# Antibody contacts on a helical Hpt domain surface

This site mixes exposed leucine, isoleucine and phenylalanine side chains with charged and amide groups, mostly on helices. A binder has to cover the greasy surface without leaving polar groups buried and unpaired. The target is an Hpt domain-containing protein from an uncultured Eubacterium sp., and the binder is an antibody Fv. All structures here are computer models, and all binding effects are predictions drawn from them, not measurements.

Target sequence: MQIKEFYGVIGSDYQKVFARLCSNAIITKFVKAFLQDESYCNFISEYKKGNLEDAFRAVHMFKGLCLNLGFENLSQSSIEITKALRGGKNDVTPQMIEKLTKDYNFVVENIKNIDD

Starting Fv: VH: EVQLQESGPSLVKPSQTLSLTCSVTGDSSNVIYWSWIRKFPGNKLEYMGYIFYNIATEYHPSLKSRISITRDTSKNQYYLQLNSVTTEDTATYYCASNSGDVWGAGTTVTVSS VL: DIVLTQSPATLSVTPGDSVSLSCRASQSVSKELHWYQQKSHESPRLLIKYASTLESGIPSRFSGSGSGTDFTLSINSVETEDFGMYFCQQGYSSLYTFGGGTKLEIK

Predicted starting complex, target first:
Amino acid sequence: MQIKEFYGVIGSDYQKVFARLCSNAIITKFVKAFLQDESYCNFISEYKKGNLEDAFRAVHMFKGLCLNLGFENLSQSSIEITKALRGGKNDVTPQMIEKLTKDYNFVVENIKNIDD
Amino acid sequence: EVQLQESGPSLVKPSQTLSLTCSVTGDSSNVIYWSWIRKFPGNKLEYMGYIFYNIATEYHPSLKSRISITRDTSKNQYYLQLNSVTTEDTATYYCASNSGDVWGAGTTVTVSS
Amino acid sequence: DIVLTQSPATLSVTPGDSVSLSCRASQSVSKELHWYQQKSHESPRLLIKYASTLESGIPSRFSGSGSGTDFTLSINSVETEDFGMYFCQQGYSSLYTFGGGTKLEIK
């Protein structure tokens, strides 16, 4: 599928992303590069270890990446976790982790369907 | 609005490595990727490359073997390293946000013996 | 590489004249073409994004048009502050390229 169709499938507004990046080629390159990002896996790992400061830094970076790529649902689920960890607190629930992981996997699987 | 400022040497000898720093201040919330652009004598512009987070770079094909663009978000800085310079690398070097939304002041680098 | 050819190389005008600067791409870039101004001793400034979208703070005497391979930057009633270099840039490929520039100078 083409990059515009990809955004439709993940429920995101392609025109907002295009207005910021102004290039289909750049958007496609950066969306595919999302598969190389380690911040999601780093968040999961550090959170499971109880390293809440490192978990916050990882999910805060992940949130920024999702916002810049315009992944609207995944951005929202990562925003909720970022807020729940800010200031050293831990208001994160298992349902929040499940939602983040579901939203993440949906984006990743659909990136694999983008034409070269 | 974001503000960009280049720093580094103004004179580099042939075969050495040119290293430049771009310092980022102000509101960078609209900046998605970070670019280096240079202007040669004679007013030719060349887009040298960019970095997106730490997960994607793009470099001009003629520079690909000797260029590196890296970033340190904890310092609000990103960097250009250009190895094995020649006199043909004499230019004004700019850091720029995205494709060129905002440009730094530029720094003139002369490559000479 | 997508080559952008700007013409004329130099354009000599009197303040108050209206002018058009041309940018031609070696292949279609759709509407992914941008225009920059560089005055003497200043950094480039983005004027027009995406062929025809005027950037905030840019005077309305500037306008852009075109799609595909042929693009035009127009200045309606040139002012003395408009003299300098004008560059087009394509954003269609993952590596941007610039045109060679048009120098707008006082006649």

Numbering is sequential along each chain, not by an antibody scheme. Each candidate is compared with the parent, the best design up to that point.

## CDR-L3, CDR-H1 and CDR-L2

Light-chain Tyr96Ser is expected to enhance affinity. The tyrosine rests against target Ile26, whereas serine makes no lasting contact. Light-chain Ser94 now reaches target Ala25, while heavy-chain Ala56 loses target Phe30 and heavy-chain Thr57 loses its backbone hydrogen bond to target Lys29. Removing the ring may let the loops settle differently, though the contacts alone do not explain the gain. This candidate becomes the parent.

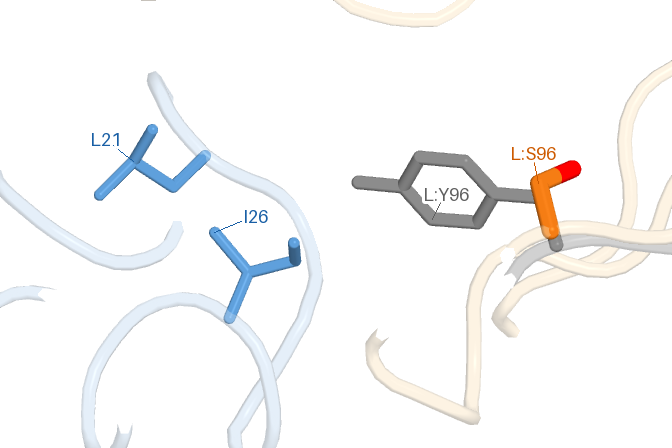
Light-chain Tyr96Ser beside target Leu21 and Ile26, with the old side chain gray, the new one orange and target residues blue. Each close-up shows one of several predicted models, with close polar atoms joined by dashes; the description keeps to bonds found in a majority of the models.

With heavy-chain Ile32Val, the Fv is more likely to bind, by the model. Valine keeps isoleucine's contacts with target Arg20, Leu21 and Asn68 and also touches Phe30. Being one carbon smaller, it may simply fit this space more easily. The swap is carried forward.

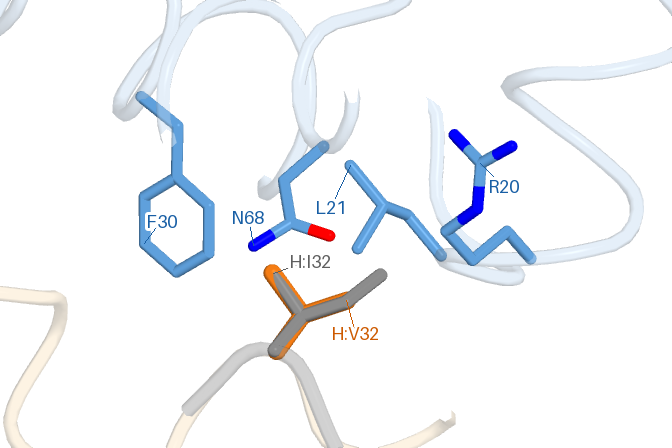
Heavy-chain Ile32Val with target Arg20, Leu21, Phe30 and Asn68.

Light-chain Glu55Met leaves predicted affinity about the same. Neither side chain engages the target consistently, so removing the charge seems to matter little. The parent stays.

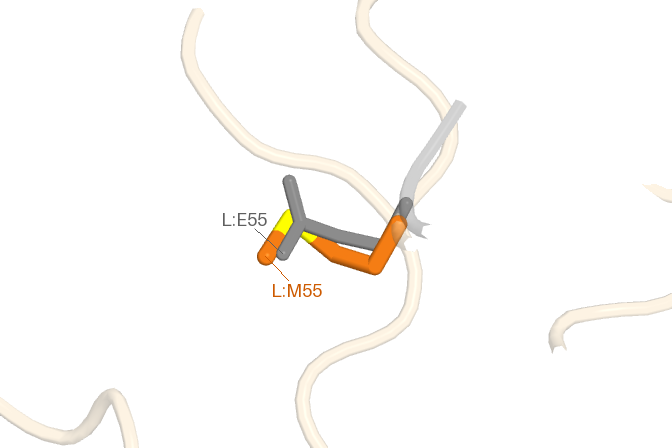
Light-chain Glu55Met, with no target residue near enough to draw.

## The heavy-chain loops over target Phe30 and Leu65

Heavy-chain Tyr33Asn/Tyr53Arg is predicted to destabilize the complex greatly. In the parent, Tyr33 covers target Leu21, Ile26 and Phe30, but asparagine retains only Phe30. Tyr53 hydrogen-bonds to target Asn68 and to the backbone of Gly64 and Leu65. Arginine keeps the Asn68 bond and leans on Leu65 as tyrosine does, but its backbone bond goes to target Met61 instead. Heavy-chain Val32 also loses target Arg20. Neither swap can be blamed alone, and both are dropped.

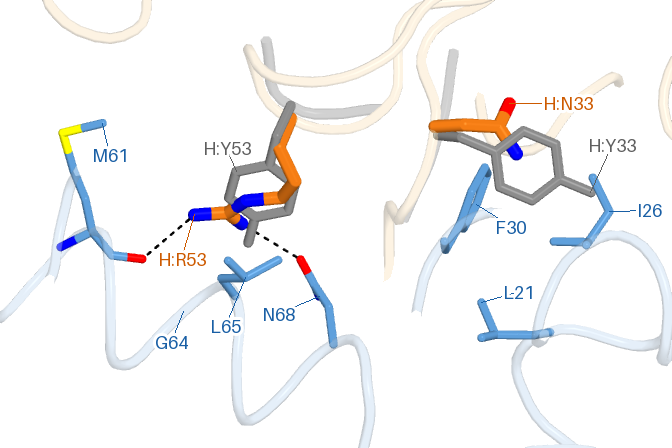
Heavy-chain Tyr33Asn/Tyr53Arg with target Leu21, Ile26, Phe30, Met61, Gly64, Leu65 and Asn68.

Heavy-chain Ile55Val is expected to reduce affinity sharply. Isoleucine lies against target Ala33, Gln36, Asp37 and Leu65, while the valine candidate cannot be placed reliably on the target. The extra carbon may be needed to fill this spot, but that remains a guess. Isoleucine stays.

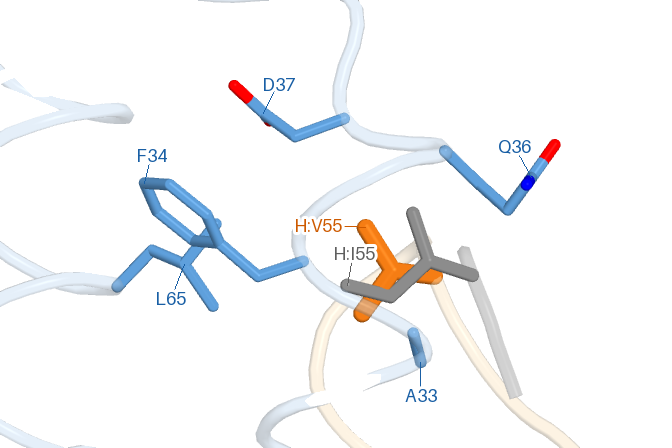
Heavy-chain Ile55Val with target Ala33, Phe34, Gln36, Asp37 and Leu65.

The heavy-chain Tyr33Ile candidate is far less likely to bind, by the model, and is set aside. Its binding position is too uncertain to show what replaces tyrosine's contacts with target Leu21, Ile26 and Phe30. Hydrophobic character alone appears insufficient, perhaps because a short branched side chain cannot span that surface.

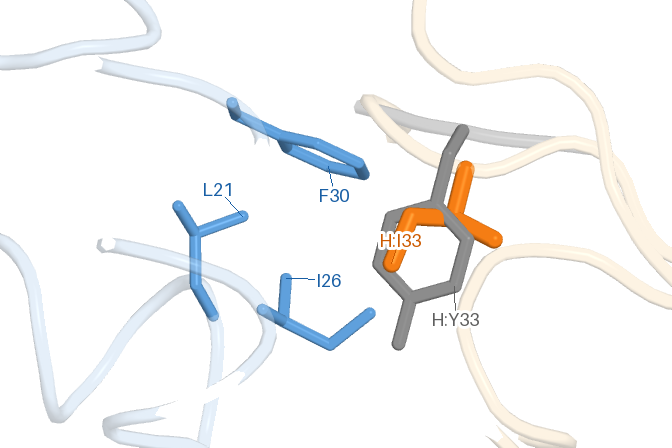
Heavy-chain Tyr33Ile, laid onto the parent's pose, with target Leu21, Ile26 and Phe30.

## CDR-L1 and CDR-H2

Light-chain Val29Ile makes no appreciable difference to predicted affinity. Neither residue holds a contact with the target, so the added carbon has no evident partner there. The swap is not kept.

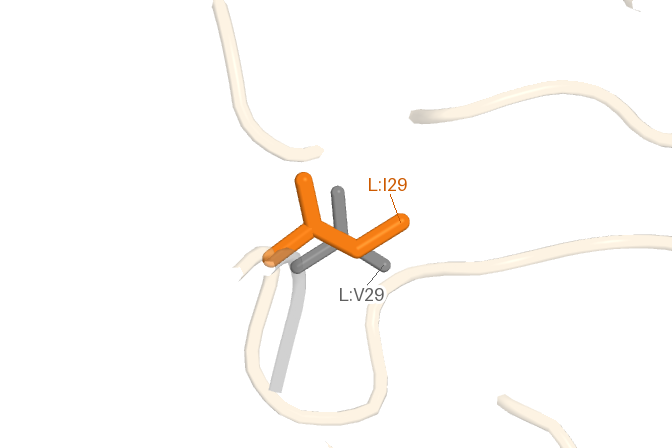
Light-chain Val29Ile, with no target residue close enough to show.

Heavy-chain Phe52His is predicted to destabilize the complex severely. Phenylalanine sits among target Phe30, Leu65 and Leu69. Histidine loses Leu65 and forms a hydrogen bond to target Asn68, while heavy-chain Tyr53 gives up its own bond to Asn68 and merely rests against it. Heavy-chain Ala56 regains target Phe30, but heavy-chain Ile55 loses target Gln36 and light-chain Glu32 loses target Phe18. A polar ring probably suits this oily patch poorly and may compete with its neighbor for Asn68. The parent stands.

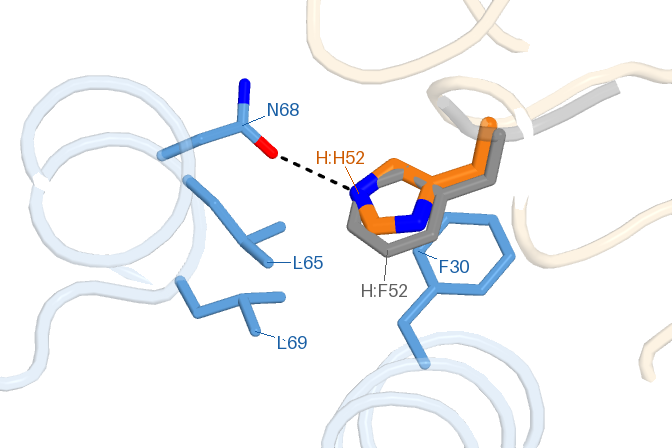
Heavy-chain Phe52His with target Phe30, Leu65, Asn68 and Leu69.

Heavy-chain Tyr53Phe is expected to reduce affinity. The ring still touches target Gly64, Leu65 and Asn68, but without the hydroxyl it forms none of tyrosine's hydrogen bonds to them. Heavy-chain Ile55 also slips off target Gln36. Those bonds appear to add something that ring contact cannot supply, and tyrosine is retained.

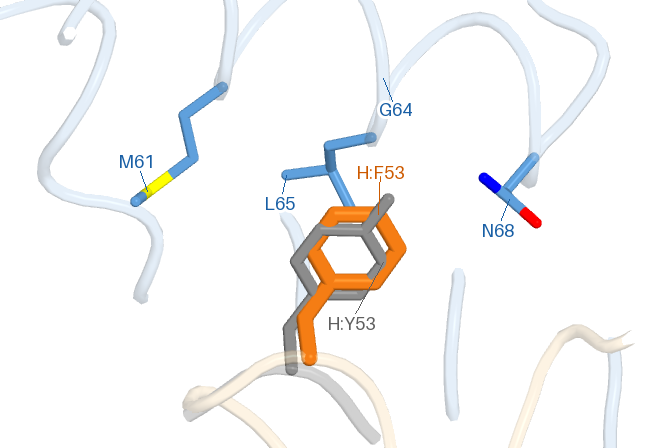
Heavy-chain Tyr53Phe with target Met61, Gly64, Leu65 and Asn68.

## CDR-L3 and the heavy-chain aromatics

With light-chain Tyr92Phe, the Fv is about as likely to bind as the parent, by the model. Both rings only graze target Ser23 and Ala25, so this hydroxyl seems to contribute little. The parent is unchanged.

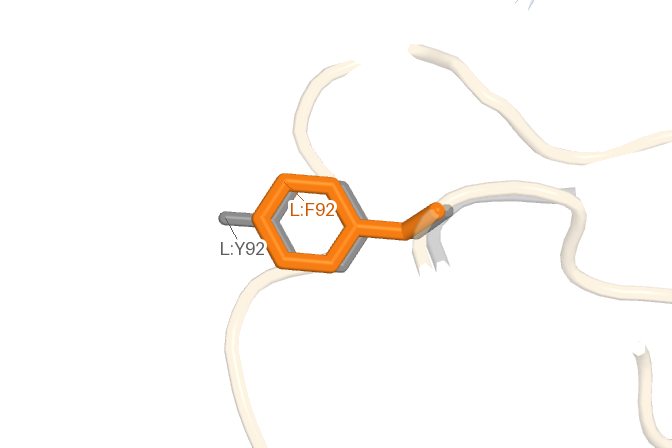
Light-chain Tyr92Phe, with no target residue within drawing range.

Heavy-chain Tyr33Phe is expected to reduce affinity greatly and is rejected. Phenylalanine keeps target Ile26 and Phe30 but loses Leu21, while heavy-chain Tyr53 adds close contact with target Asn68. Tyr33 shows no hydrogen bond to the target, so its hydroxyl may matter for reach or for positioning the ring. The contacts do not fully explain so large a loss.

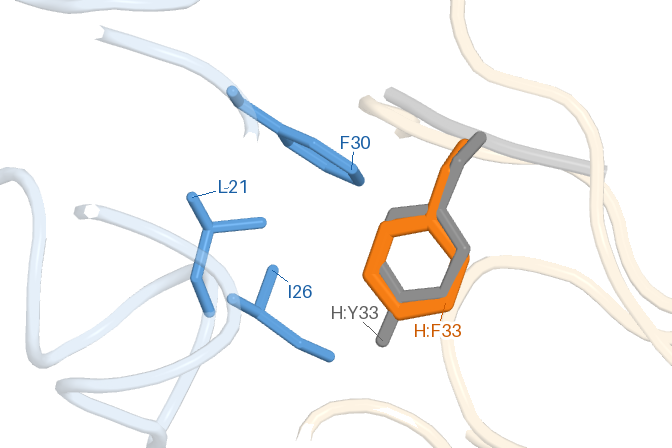
Heavy-chain Tyr33Phe with target Leu21, Ile26 and Phe30.

Heavy-chain Phe52Asp makes the Fv much less likely to bind, by the model. The ring that meets target Phe30, Leu65 and Leu69 is gone, and no dependable bound arrangement emerges. Burying a carboxylate among these side chains would be costly, which fits the histidine result. Phenylalanine remains.

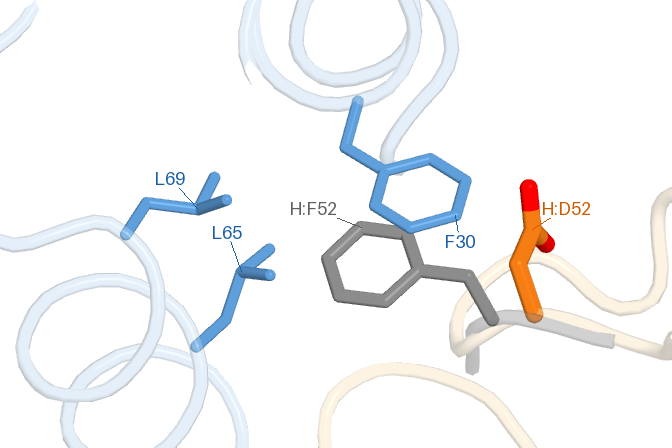
Heavy-chain Phe52Asp with target Phe30, Leu65 and Leu69.

## Loops facing target Phe18 through Ala33

Heavy-chain Val32Ile/light-chain Ser94Thr is predicted to destabilize the complex. Isoleucine touches the same target residues as valine, including Phe30, so that contact alone is unlikely to explain valine's earlier advantage. Threonine extends serine's contact with target Ala25 to Ile26 and Lys29, while heavy-chain Glu58 loses its side-chain packing against target Lys29. The result agrees with the earlier preference for valine, but threonine's share is unknown. Neither swap is kept.

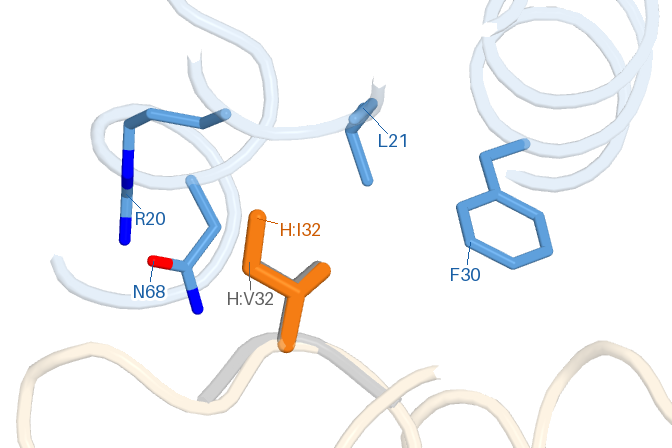
Heavy-chain Val32Ile with target Arg20, Leu21, Phe30 and Asn68.

Heavy-chain Ala56Leu/light-chain Tyr50Arg is expected to enhance affinity. Alanine only brushes target Phe30 and Ala33, whereas leucine presses against both and against Lys29. Arginine keeps tyrosine's contacts with target Phe18 and Cys22 but lacks its hydrogen bond to the Phe18 backbone. Light-chain Ser94 gains target Lys29, and heavy-chain Ile55 loses target Leu65. Fuller nonpolar coverage by leucine is a plausible cause, but neither swap is tested alone. Both pass into the new parent.

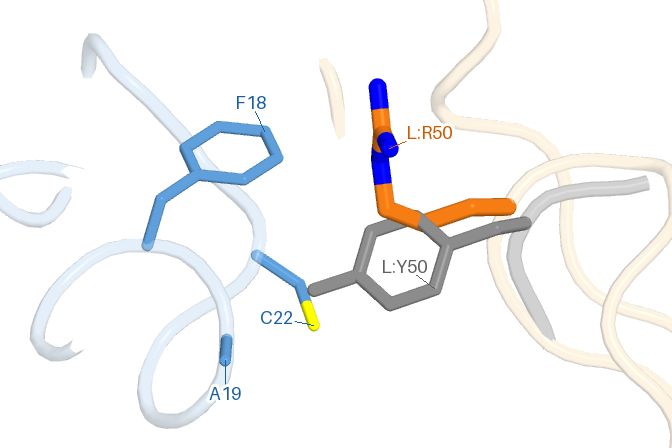
Light-chain Tyr50Arg with target Phe18, Ala19 and Cys22.

Predicted affinity holds roughly level with light-chain Tyr92Met. Like the rings at this position, methionine merely skims target Ser23 and Ala25, suggesting a tolerant edge of the interface. Tyrosine stays.

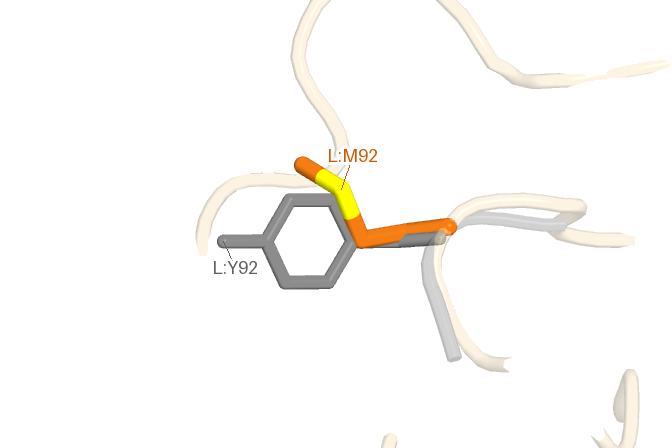
Light-chain Tyr92Met, with no target residue near enough to appear.

Heavy-chain Tyr33Trp is predicted to destabilize the complex and is not adopted. Tryptophan keeps target Ile26 and Phe30 but, like asparagine and phenylalanine, misses Leu21. Heavy-chain Tyr50 loses target Ile26, light-chain Glu32 loses target Phe18, and light-chain Ser94 loses target Ala25. The wider ring may partly stand in for tyrosine while nudging other loops out of place.

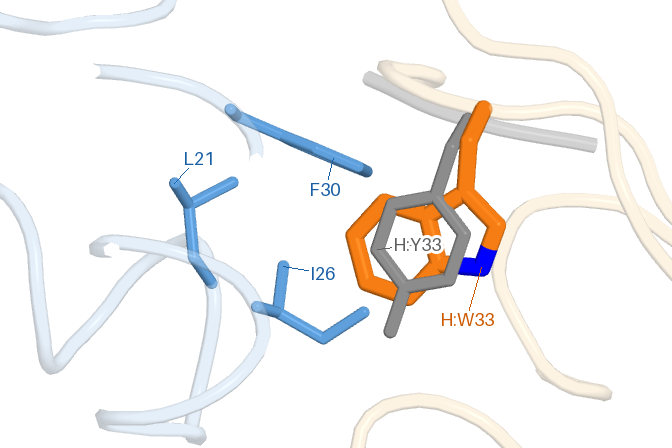
Heavy-chain Tyr33Trp with target Leu21, Ile26 and Phe30.

## The whole interface

The best design carries heavy-chain Ile32Val/Ala56Leu and light-chain Tyr50Arg/Tyr96Ser. By the model, it is far more likely to bind than the starting Fv, and its interface is predicted with confidence.

Final Fv: VH: EVQLQESGPSLVKPSQTLSLTCSVTGDSSNVVYWSWIRKFPGNKLEYMGYIFYNILTEYHPSLKSRISITRDTSKNQYYLQLNSVTTEDTATYYCASNSGDVWGAGTTVTVSS VL: DIVLTQSPATLSVTPGDSVSLSCRASQSVSKELHWYQQKSHESPRLLIKRASTLESGIPSRFSGSGSGTDFTLSINSVETEDFGMYFCQQGYSSLSTFGGGTKLEIK

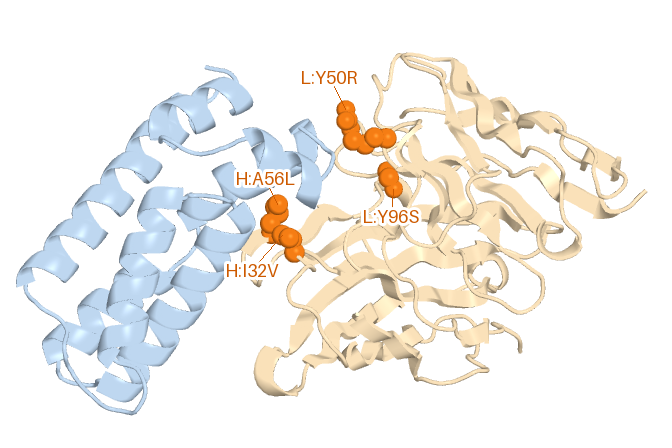
The whole final complex, with the target pale blue, the binder pale orange and side chains that differ from the start as orange spheres.

The predictions favor a closely fitted heavy-chain core around target Phe30. That means tyrosine at 33 to span target Leu21, Ile26 and Phe30, phenylalanine at 52 against target Leu65 and Leu69, and tyrosine at 53 to hydrogen-bond with target Asn68 and the nearby backbone. Valine is preferred at heavy-chain 32 and isoleucine at 55. Heavy-chain Tyr50 and the salt bridge from heavy-chain Glu58 to target Lys29 persist in the final model but are untested.

Heavy-chain Leu56 and light-chain Arg50 are favored as a pair, and serine is favored over tyrosine at light-chain 96. Light-chain 29, 55 and 92 appear indifferent to the swaps tried. The predictions argue against polar or charged residues at heavy-chain 52, shortening heavy-chain Ile55, removing the hydroxyl of heavy-chain Tyr53, and replacing heavy-chain Tyr33, even with another aromatic.